A binder for this site on DNA-3-methyladenine glycosylase II from Alphaproteobacteria faces a mixed surface: helices and loops that place aliphatic and aromatic side chains beside charged and polar groups. It has to cover the oily parts without stranding polar groups away from water.

The target sequence is: MTEFILTESEIRRRLDLLAEDCPHVAAAVKLVGYPAERRGTQGFQTFMQVIVGQQLSVKAAATIRGRVEALVGDPANPDSYDKVTDEQLRGAGLSWQKISYARSLVETVRDGTLDVDALPHMSDDDAIAAITAVKGLGVWSAHMYLMFSLGRPDIWPVGDLAVRVGAGRIVGHAERPTEKEALTIGERWKPHRSAIALLAWHYYSNAPAIGD

The starting nanobody is: EVQLVESGGGLVQPGGSLRLSCAASGFTLGGIQSIHWVRRAPGKGEELVARIILYNGVTYYADSVKGRFTISADISKNTAYLQMNSLRVEDTAVYYCARRVAYFDGAGRLRVEDHWGQGTLVTVSS

The two are predicted to dock like this:
Amino acid sequence: MTEFILTESEIRRRLDLLAEDCPHVAAAVKLVGYPAERRGTQGFQTFMQVIVGQQLSVKAAATIRGRVEALVGDPANPDSYDKVTDEQLRGAGLSWQKISYARSLVETVRDGTLDVDALPHMSDDDAIAAITAVKGLGVWSAHMYLMFSLGRPDIWPVGDLAVRVGAGRIVGHAERPTEKEALTIGERWKPHRSAIALLAWHYYSNAPAIGD
Amino acid sequence: EVQLVESGGGLVQPGGSLRLSCAASGFTLGGIQSIHWVRRAPGKGEELVARIILYNGVTYYADSVKGRFTISADISKNTAYLQMNSLRVEDTAVYYCARRVAYFDGAGRLRVEDHWGQGTLVTVSS
């Protein structure tokens, strides 16, 4: 089993290494301290929770997730979805599009097109490709799974607005970086970009909007 | 309901001291939260004066107040403080306490929420 790298100690170690050669990283850590470890679950249920929670608040997602999981009974098992109708899932709060995505995920995991147990052993690129082949899962979802479920150390989620804004502010970028600009900004931080993504979120959350 | 109530403002002579309090209700101070003190002087925009990140204790101070002001939190009283020493006329402002909390929503997207108090007036005058 491939080890989860993004532990608290590894995040600190990697940011300290970057800070030796990057004054921006050193200053950011001084201003806001180290970001906390964030660890998610792995598996079919994790991907289902992503689909269910799309475009929802934490509270709404938890409510709908609870209803869906109660309906199916064994939410970690894709086969548990055979026992529920689309109408029951709609009644639990899923949109018709999310129901389509949920059914597609069940099928894709069941037929082996997405081998969830193989993901920890794949390269970052191969894992991203495997996840994004699933209807309803995009590059951002793949980046989140690799960072938080698999603990991969060099994921650079430029599709995330808070990562772009945080990274731009760390380096003193005049305007909100585009995705292309954020890719260029992040090149200097290879192979520790997951730690910087966490720092960017942390900086975005804790640096003042004014006078900083 | 989340509320922040500032107190401790008033009139003080230059060189004096005041201690502002920010009493929180409807939530518990701690964890992944930060408390900010922001001031607004007449005819000026907002200035971040001090910030404390509660889970790691990291503080920030504006250059204008370094060495004179101290931010702190007492979790047991659910209250944050700003100790203001060696006050100057230019410290005159309405001081606001703000709570910033960050969390990831159901899809894993970062959300940042700010909650503001009503402010307390500090006047530094001879």

All structures here are computed, and every verdict on binding comes from a prediction about the interface, not from a measurement. Numbering is sequential along each chain, with no antibody scheme. Target residues are marked as such, and all others are the binder's.

## Candidate 1

Problem: What does p.Arg100Gln, which removes a charge from CDR3, do?

Solution: It causes a large predicted loss. Arg100 only grazes target Ser205, Ala207 and Ala209, yet with glutamine the binder cannot be placed reliably. Such light contacts do not explain the size of the effect.

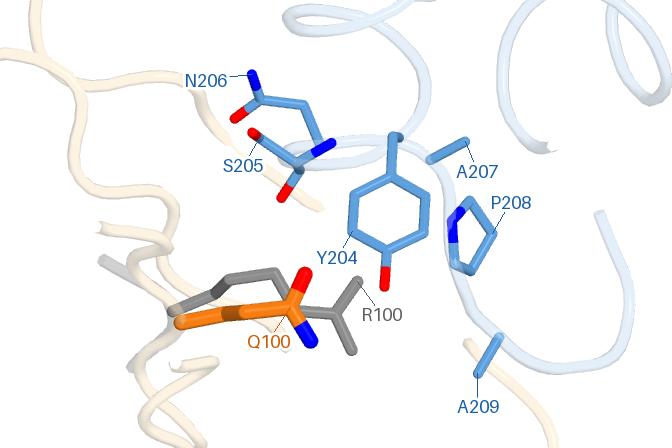
The replacement p.Arg100Gln laid onto the earlier pose, with the old side chain gray, the new one orange and target residues, including Ser205 and Ala207, blue. Dashes in these pictures mark polar contacts in a single prediction; the discussion ignores those that don't recur across predictions.

## Candidate 2

Problem: How does the smaller, more polar side chain of p.Ile32Ser fare in CDR1?

Solution: Predicted affinity is higher, and this becomes the current lead. Neither residue keeps a steady hold on the target, so the contacts offer no reason.

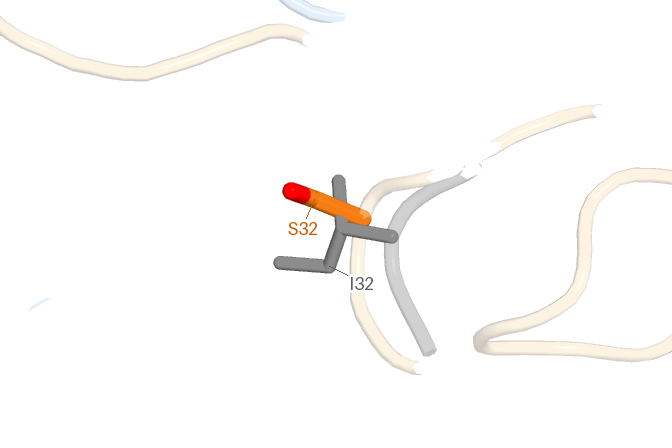
The replacement p.Ile32Ser, with no target residue near enough to draw.

## Candidate 3

Problem: What follows from reversing a CDR3 charge with p.Arg111Glu?

Solution: The calculation favors it, and it is carried forward. Arg111 has no lasting contact, while glutamate brushes target Ser57. An acid may be more comfortable near target Lys59, though no salt bridge appears.

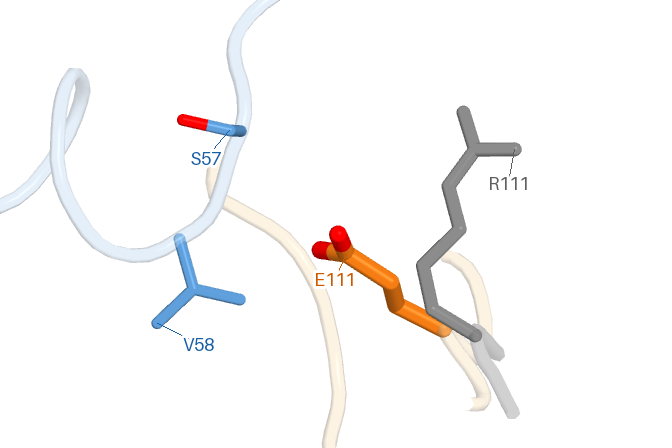
The replacement p.Arg111Glu beside target Ser57 and Val58.

## Candidate 4

Problem: Does p.Ser34Asp in CDR1 help or hurt?

Solution: It is strongly disfavored by the calculation. Serine lightly touches target Ser205 and Asn206, and aspartate leaves no dependable pose. Burying a charge against these neutral groups may be too costly.

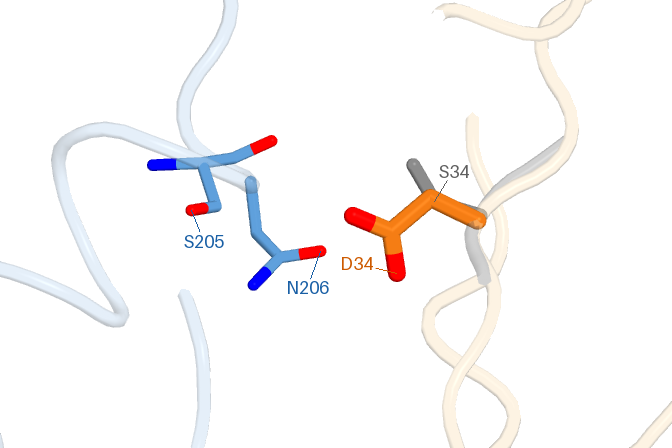
The replacement p.Ser34Asp laid onto the earlier pose, by target Ser205 and Asn206.

## Candidate 5

Problem: What happens when p.Arg51Ile in CDR2 joins p.Leu110Ile in CDR3?

Solution: Predicted affinity is much lower. Arg51 hydrogen-bonds to the backbone of target Leu31 and Asn206. Isoleucine's side chain has no donor and rests on target Pro208 instead. Leu110 packs against target Ala162, Trp201 and Tyr204, but its isomer keeps only the tryptophan. New contacts from Ser34, Arg100 and Tyr103 do not compensate, and either replacement could be responsible.

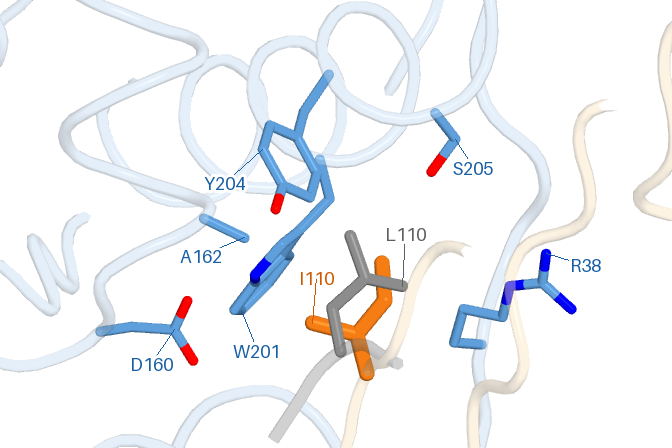
The replacement p.Leu110Ile among target Ala162, Trp201 and Tyr204.

## Candidate 6

Problem: How does CDR3 respond to p.Asp105Phe with p.Gly108Lys?

Solution: The pair brings a large predicted loss. Asp105 skims target Leu56 and Val58, and phenylalanine skims only the latter. Gly108 just reaches target Trp140 and Met144, whereas lysine lies against target Leu56. Glu111 gains contacts with target Ser57 and Val58, so added contacts need not mean improvement. The loop's more positive charge may matter, but the two effects cannot be separated.

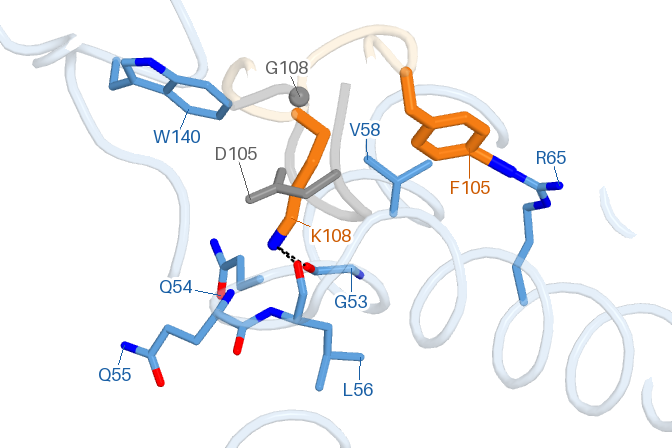
The replacements p.Asp105Phe and p.Gly108Lys near target Leu56, Val58 and Arg65.

## Candidate 7

Problem: What does an aromatic ring do in CDR3, as p.Gly108Phe?

Solution: Predicted affinity is about unchanged, and the current lead keeps glycine. The ring nestles against target Thr46, Val50, Met144 and Phe148, and other gains include a salt bridge from Asp105 to target Arg65. However, Arg109 loses its packing against target Trp140, as does Leu110 against target Ala162. These changes plausibly cancel.

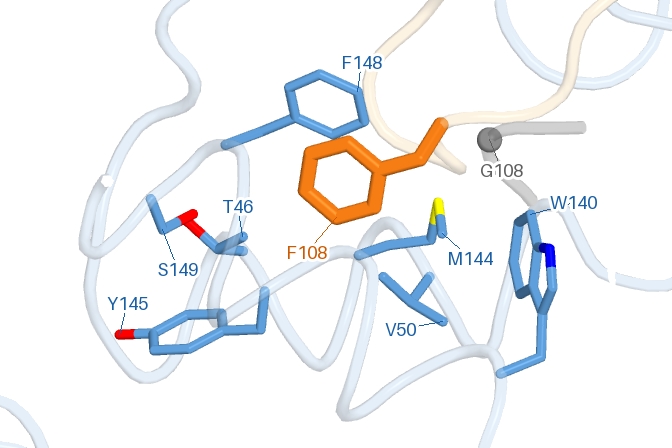
The replacement p.Gly108Phe with target Thr46, Val50, Met144 and Phe148.

## Candidate 8

Problem: In CDR2, p.Val58Thr swaps a methyl for a hydroxyl. What is the result?

Solution: The calculation heavily disfavors it. The binder's Val58 sits against target Val32, and threonine yields no trustworthy pose. Since the shapes are similar, polarity at a hydrophobic contact is the likely cause.

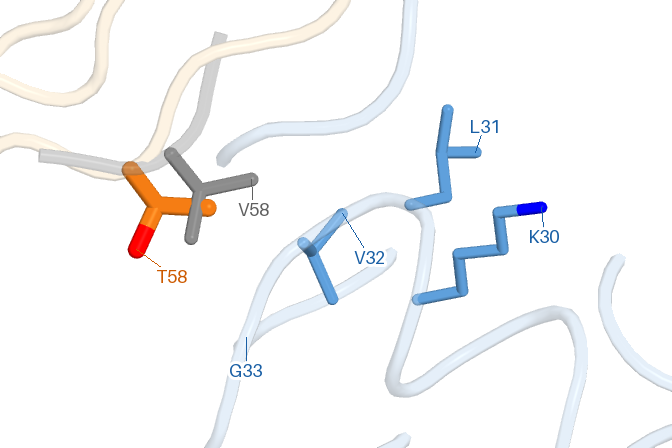
The replacement p.Val58Thr beside target Leu31 and Val32.

## Candidate 9

Problem: How does p.Gly108Pro fare in CDR3?

Solution: Predicted affinity is far lower. Glycine's faint contacts with target Trp140 and Met144 give way to an uncertain placement of the whole binder. Phenylalanine is tolerated here, so proline's constrained backbone or missing amide hydrogen is a likelier explanation than bulk.

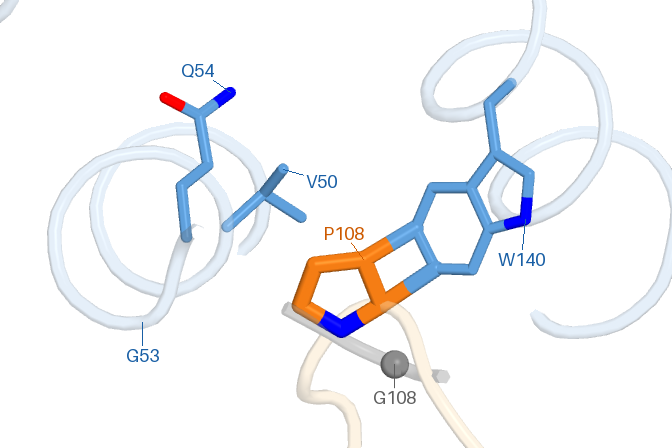
The replacement p.Gly108Pro near target Val50, Gly53, Gln54 and Trp140.

## Candidate 10

Problem: What comes of pairing p.Ser34Asn in CDR1 with p.Gly106Leu in CDR3?

Solution: There is a predicted gain, and both enter the current lead. Where serine merely touched, Asn34 hydrogen-bonds to target Asn206 and the backbone of target Ser205. Unlike aspartate, its side chain is neutral and can donate hydrogen bonds, which may suit this spot.

Gly106 lightly contacts target residues including Val50, Gly53 and Val58, while leucine finds no steady partner. Nearby, Ala107 settles on target Val50, and Glu111 packs against target Ser57 and bonds to the backbone of target Val58. Neither replacement can take sole credit.

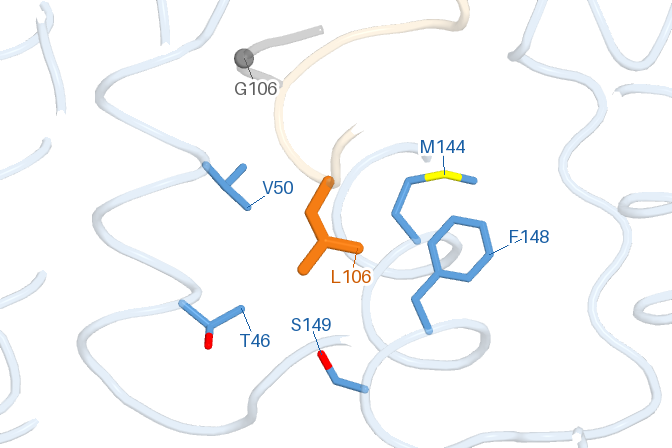
The replacement p.Gly106Leu, with the old binder laid onto the new pose, near target Val50, Met144 and Phe148.

## Candidate 11

Problem: What if CDR3 receives a hydrophobic residue through p.Arg100Leu?

Solution: A large predicted loss follows. Arg100 now leans on target Ser205, and leucine gives no reliable pose. Glutamine also fares badly, suggesting that arginine's charge or reach matters.

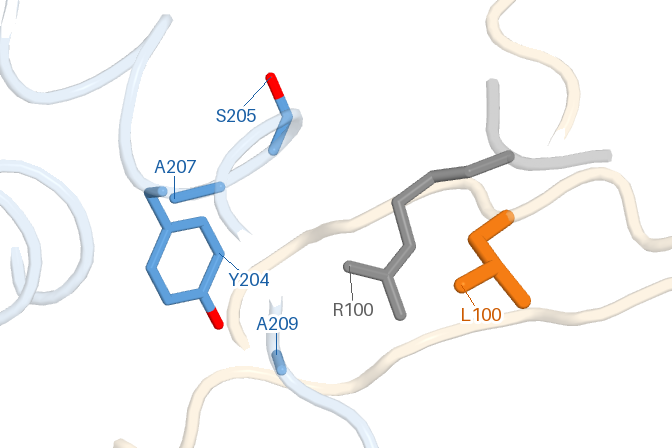
The replacement p.Arg100Leu laid onto the earlier pose, by target Tyr204 and Ser205.

## Candidate 12

Problem: What is the effect of removing a CDR2 side chain with p.Arg51Gly?

Solution: It is sharply disfavored by the calculation. The hydrogen bonds to the backbone of target Leu31 and Asn206 vanish, and Asn34 shifts its backbone bond from target Ser205 to Asn206. This single replacement supports the inference that arginine's bridge between two target segments is important, a job isoleucine cannot do either.

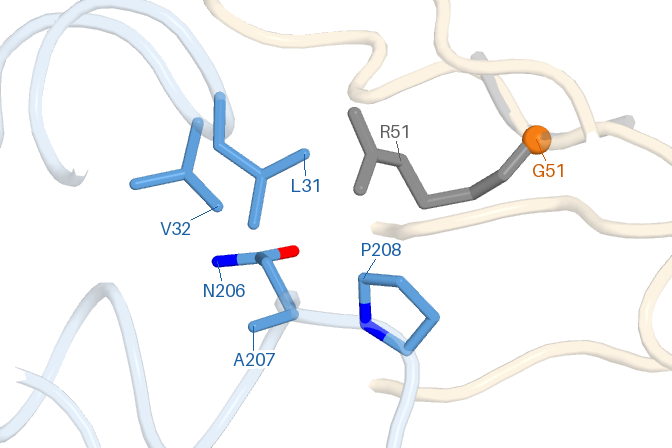
The replacement p.Arg51Gly with target Leu31, Asn206 and Pro208.

## Candidate 13

Problem: How does enlarging a CDR2 side chain with p.Ile53Tyr turn out?

Solution: Predicted affinity is much lower. Ile53 fits against target Val32, His202 and Asn206, whereas the tyrosine variant finds no convincing pose. The space may be too tight for a ring.

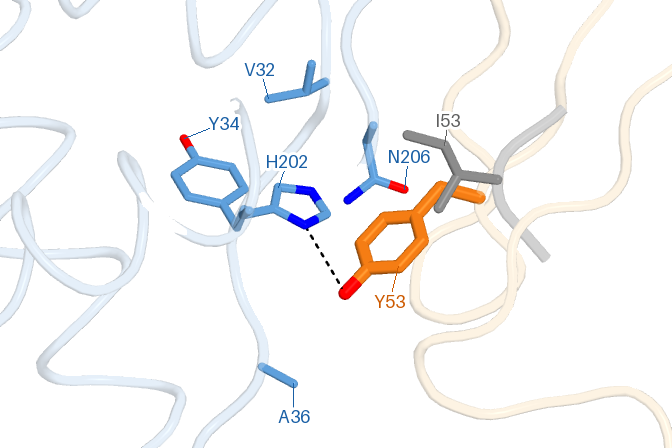
The replacement p.Ile53Tyr among target Val32, His202 and Asn206.

## Candidate 14

Problem: What do p.Leu106Lys and p.Leu110Val do together in CDR3?

Solution: They produce a large predicted loss, with no dependable pose. Leu106 has no steady contact to lose, but Leu110 lies against target Trp201 and Tyr204. Valine may fall short of those rings, or lysine may bring charge into oily surroundings.

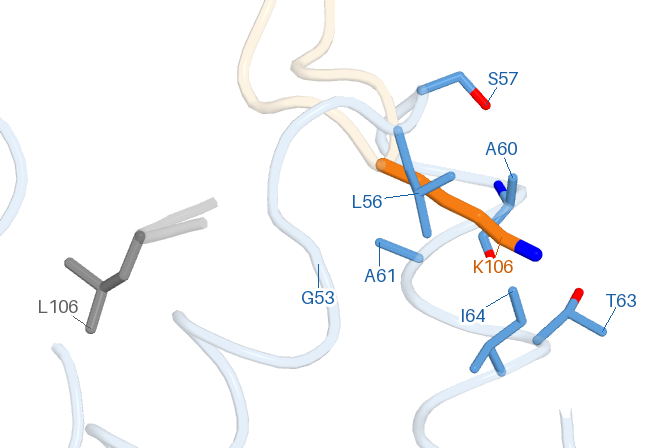
The replacement p.Leu106Lys laid onto the earlier pose, near target Leu56, Ala61 and Ile64.

## Candidate 15

Problem: What happens when p.Leu106Gly and p.Glu111Arg restore two starting CDR3 residues?

Solution: The calculation strongly disfavors the pair, and the pose becomes uncertain. Leu106 lacks a steady partner, but Glu111 packs against target Ser57 and Val58 and bonds to the latter's backbone, so its removal may contribute. This sequence is also Candidate 2 plus Asn34, suggesting that any benefit of asparagine depends on CDR3.

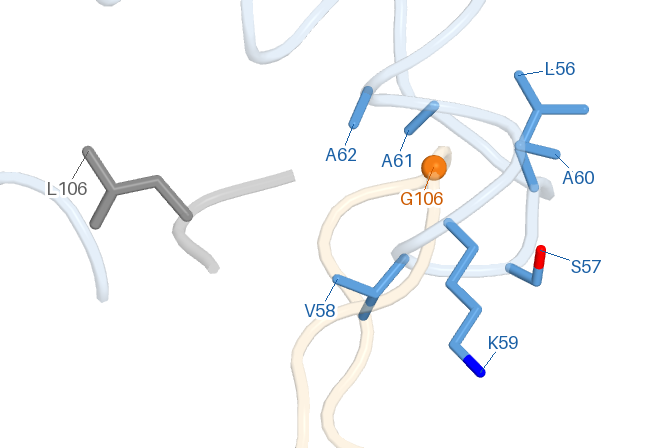
The replacement p.Leu106Gly laid onto the earlier pose, near target Ser57, Val58 and Lys59.

## Candidate 16

Problem: Does p.Arg109Gly in CDR3 help or hurt?

Solution: Predicted affinity is higher, and this becomes the current lead. Arginine only brushes target Val58 and Trp140, and glycine is similarly marginal at target Trp140 and Asp160. Meanwhile, Phe104 gains packing against target Met144, and Ala107 against target Gln54. Removing a bulky, little-used side chain may let the loop settle closer.

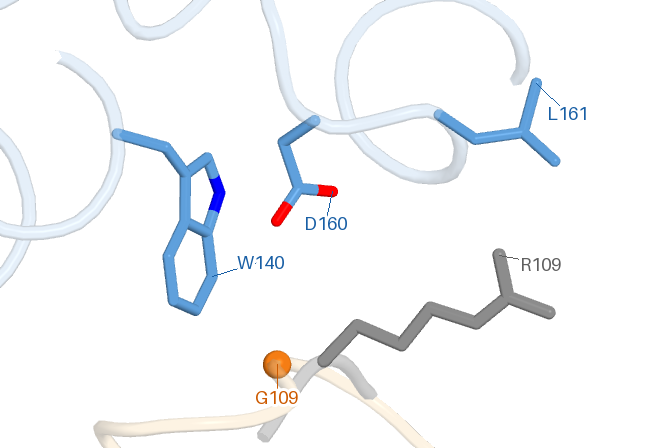
The replacement p.Arg109Gly beside target Trp140, Asp160 and Leu161.

## What the target asks for

The best design overall is Candidate 16, a large predicted gain over the start, with a confidently modelled interface. It carries p.Ile32Ser, p.Ser34Asn, p.Gly106Leu, p.Arg109Gly and p.Arg111Glu.

Its sequence is: EVQLVESGGGLVQPGGSLRLSCAASGFTLGGSQNIHWVRRAPGKGEELVARIILYNGVTYYADSVKGRFTISADISKNTAYLQMNSLRVEDTAVYYCARRVAYFDLAGGLEVEDHWGQGTLVTVSS

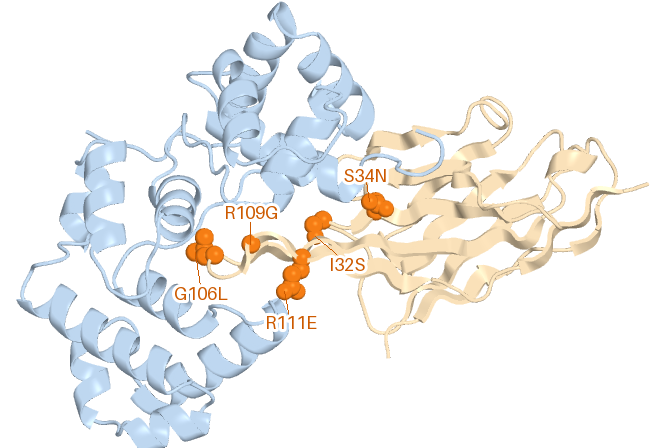
The final complex, with the target pale blue, the binder pale orange and side chains that differ from the start as orange spheres.

The predictions favor hydrogen-bond donors around target Asn206: Arg51, which also reaches the backbone of target Leu31, and Asn34 when paired with this CDR3. They also favor Arg100 against target Ser205, and compact hydrophobic residues, Ile53 and Val58, against target Val32.

In the favored CDR3, Phe104 and now Leu106 cover target Met144 and Phe148, while Leu110 meets target Trp201 and Tyr204. Glycine is preferred to arginine at 109. Acids complete the modelled interface: Glu111 bonds to the backbone of target Val58, and Asp105 and Glu113 form salt bridges with target Arg65 and Lys59, respectively.

The predictions argue against giving up Arg51 or Arg100, and against aspartate at binder position 34, tyrosine at 53, threonine at 58 or proline at 108.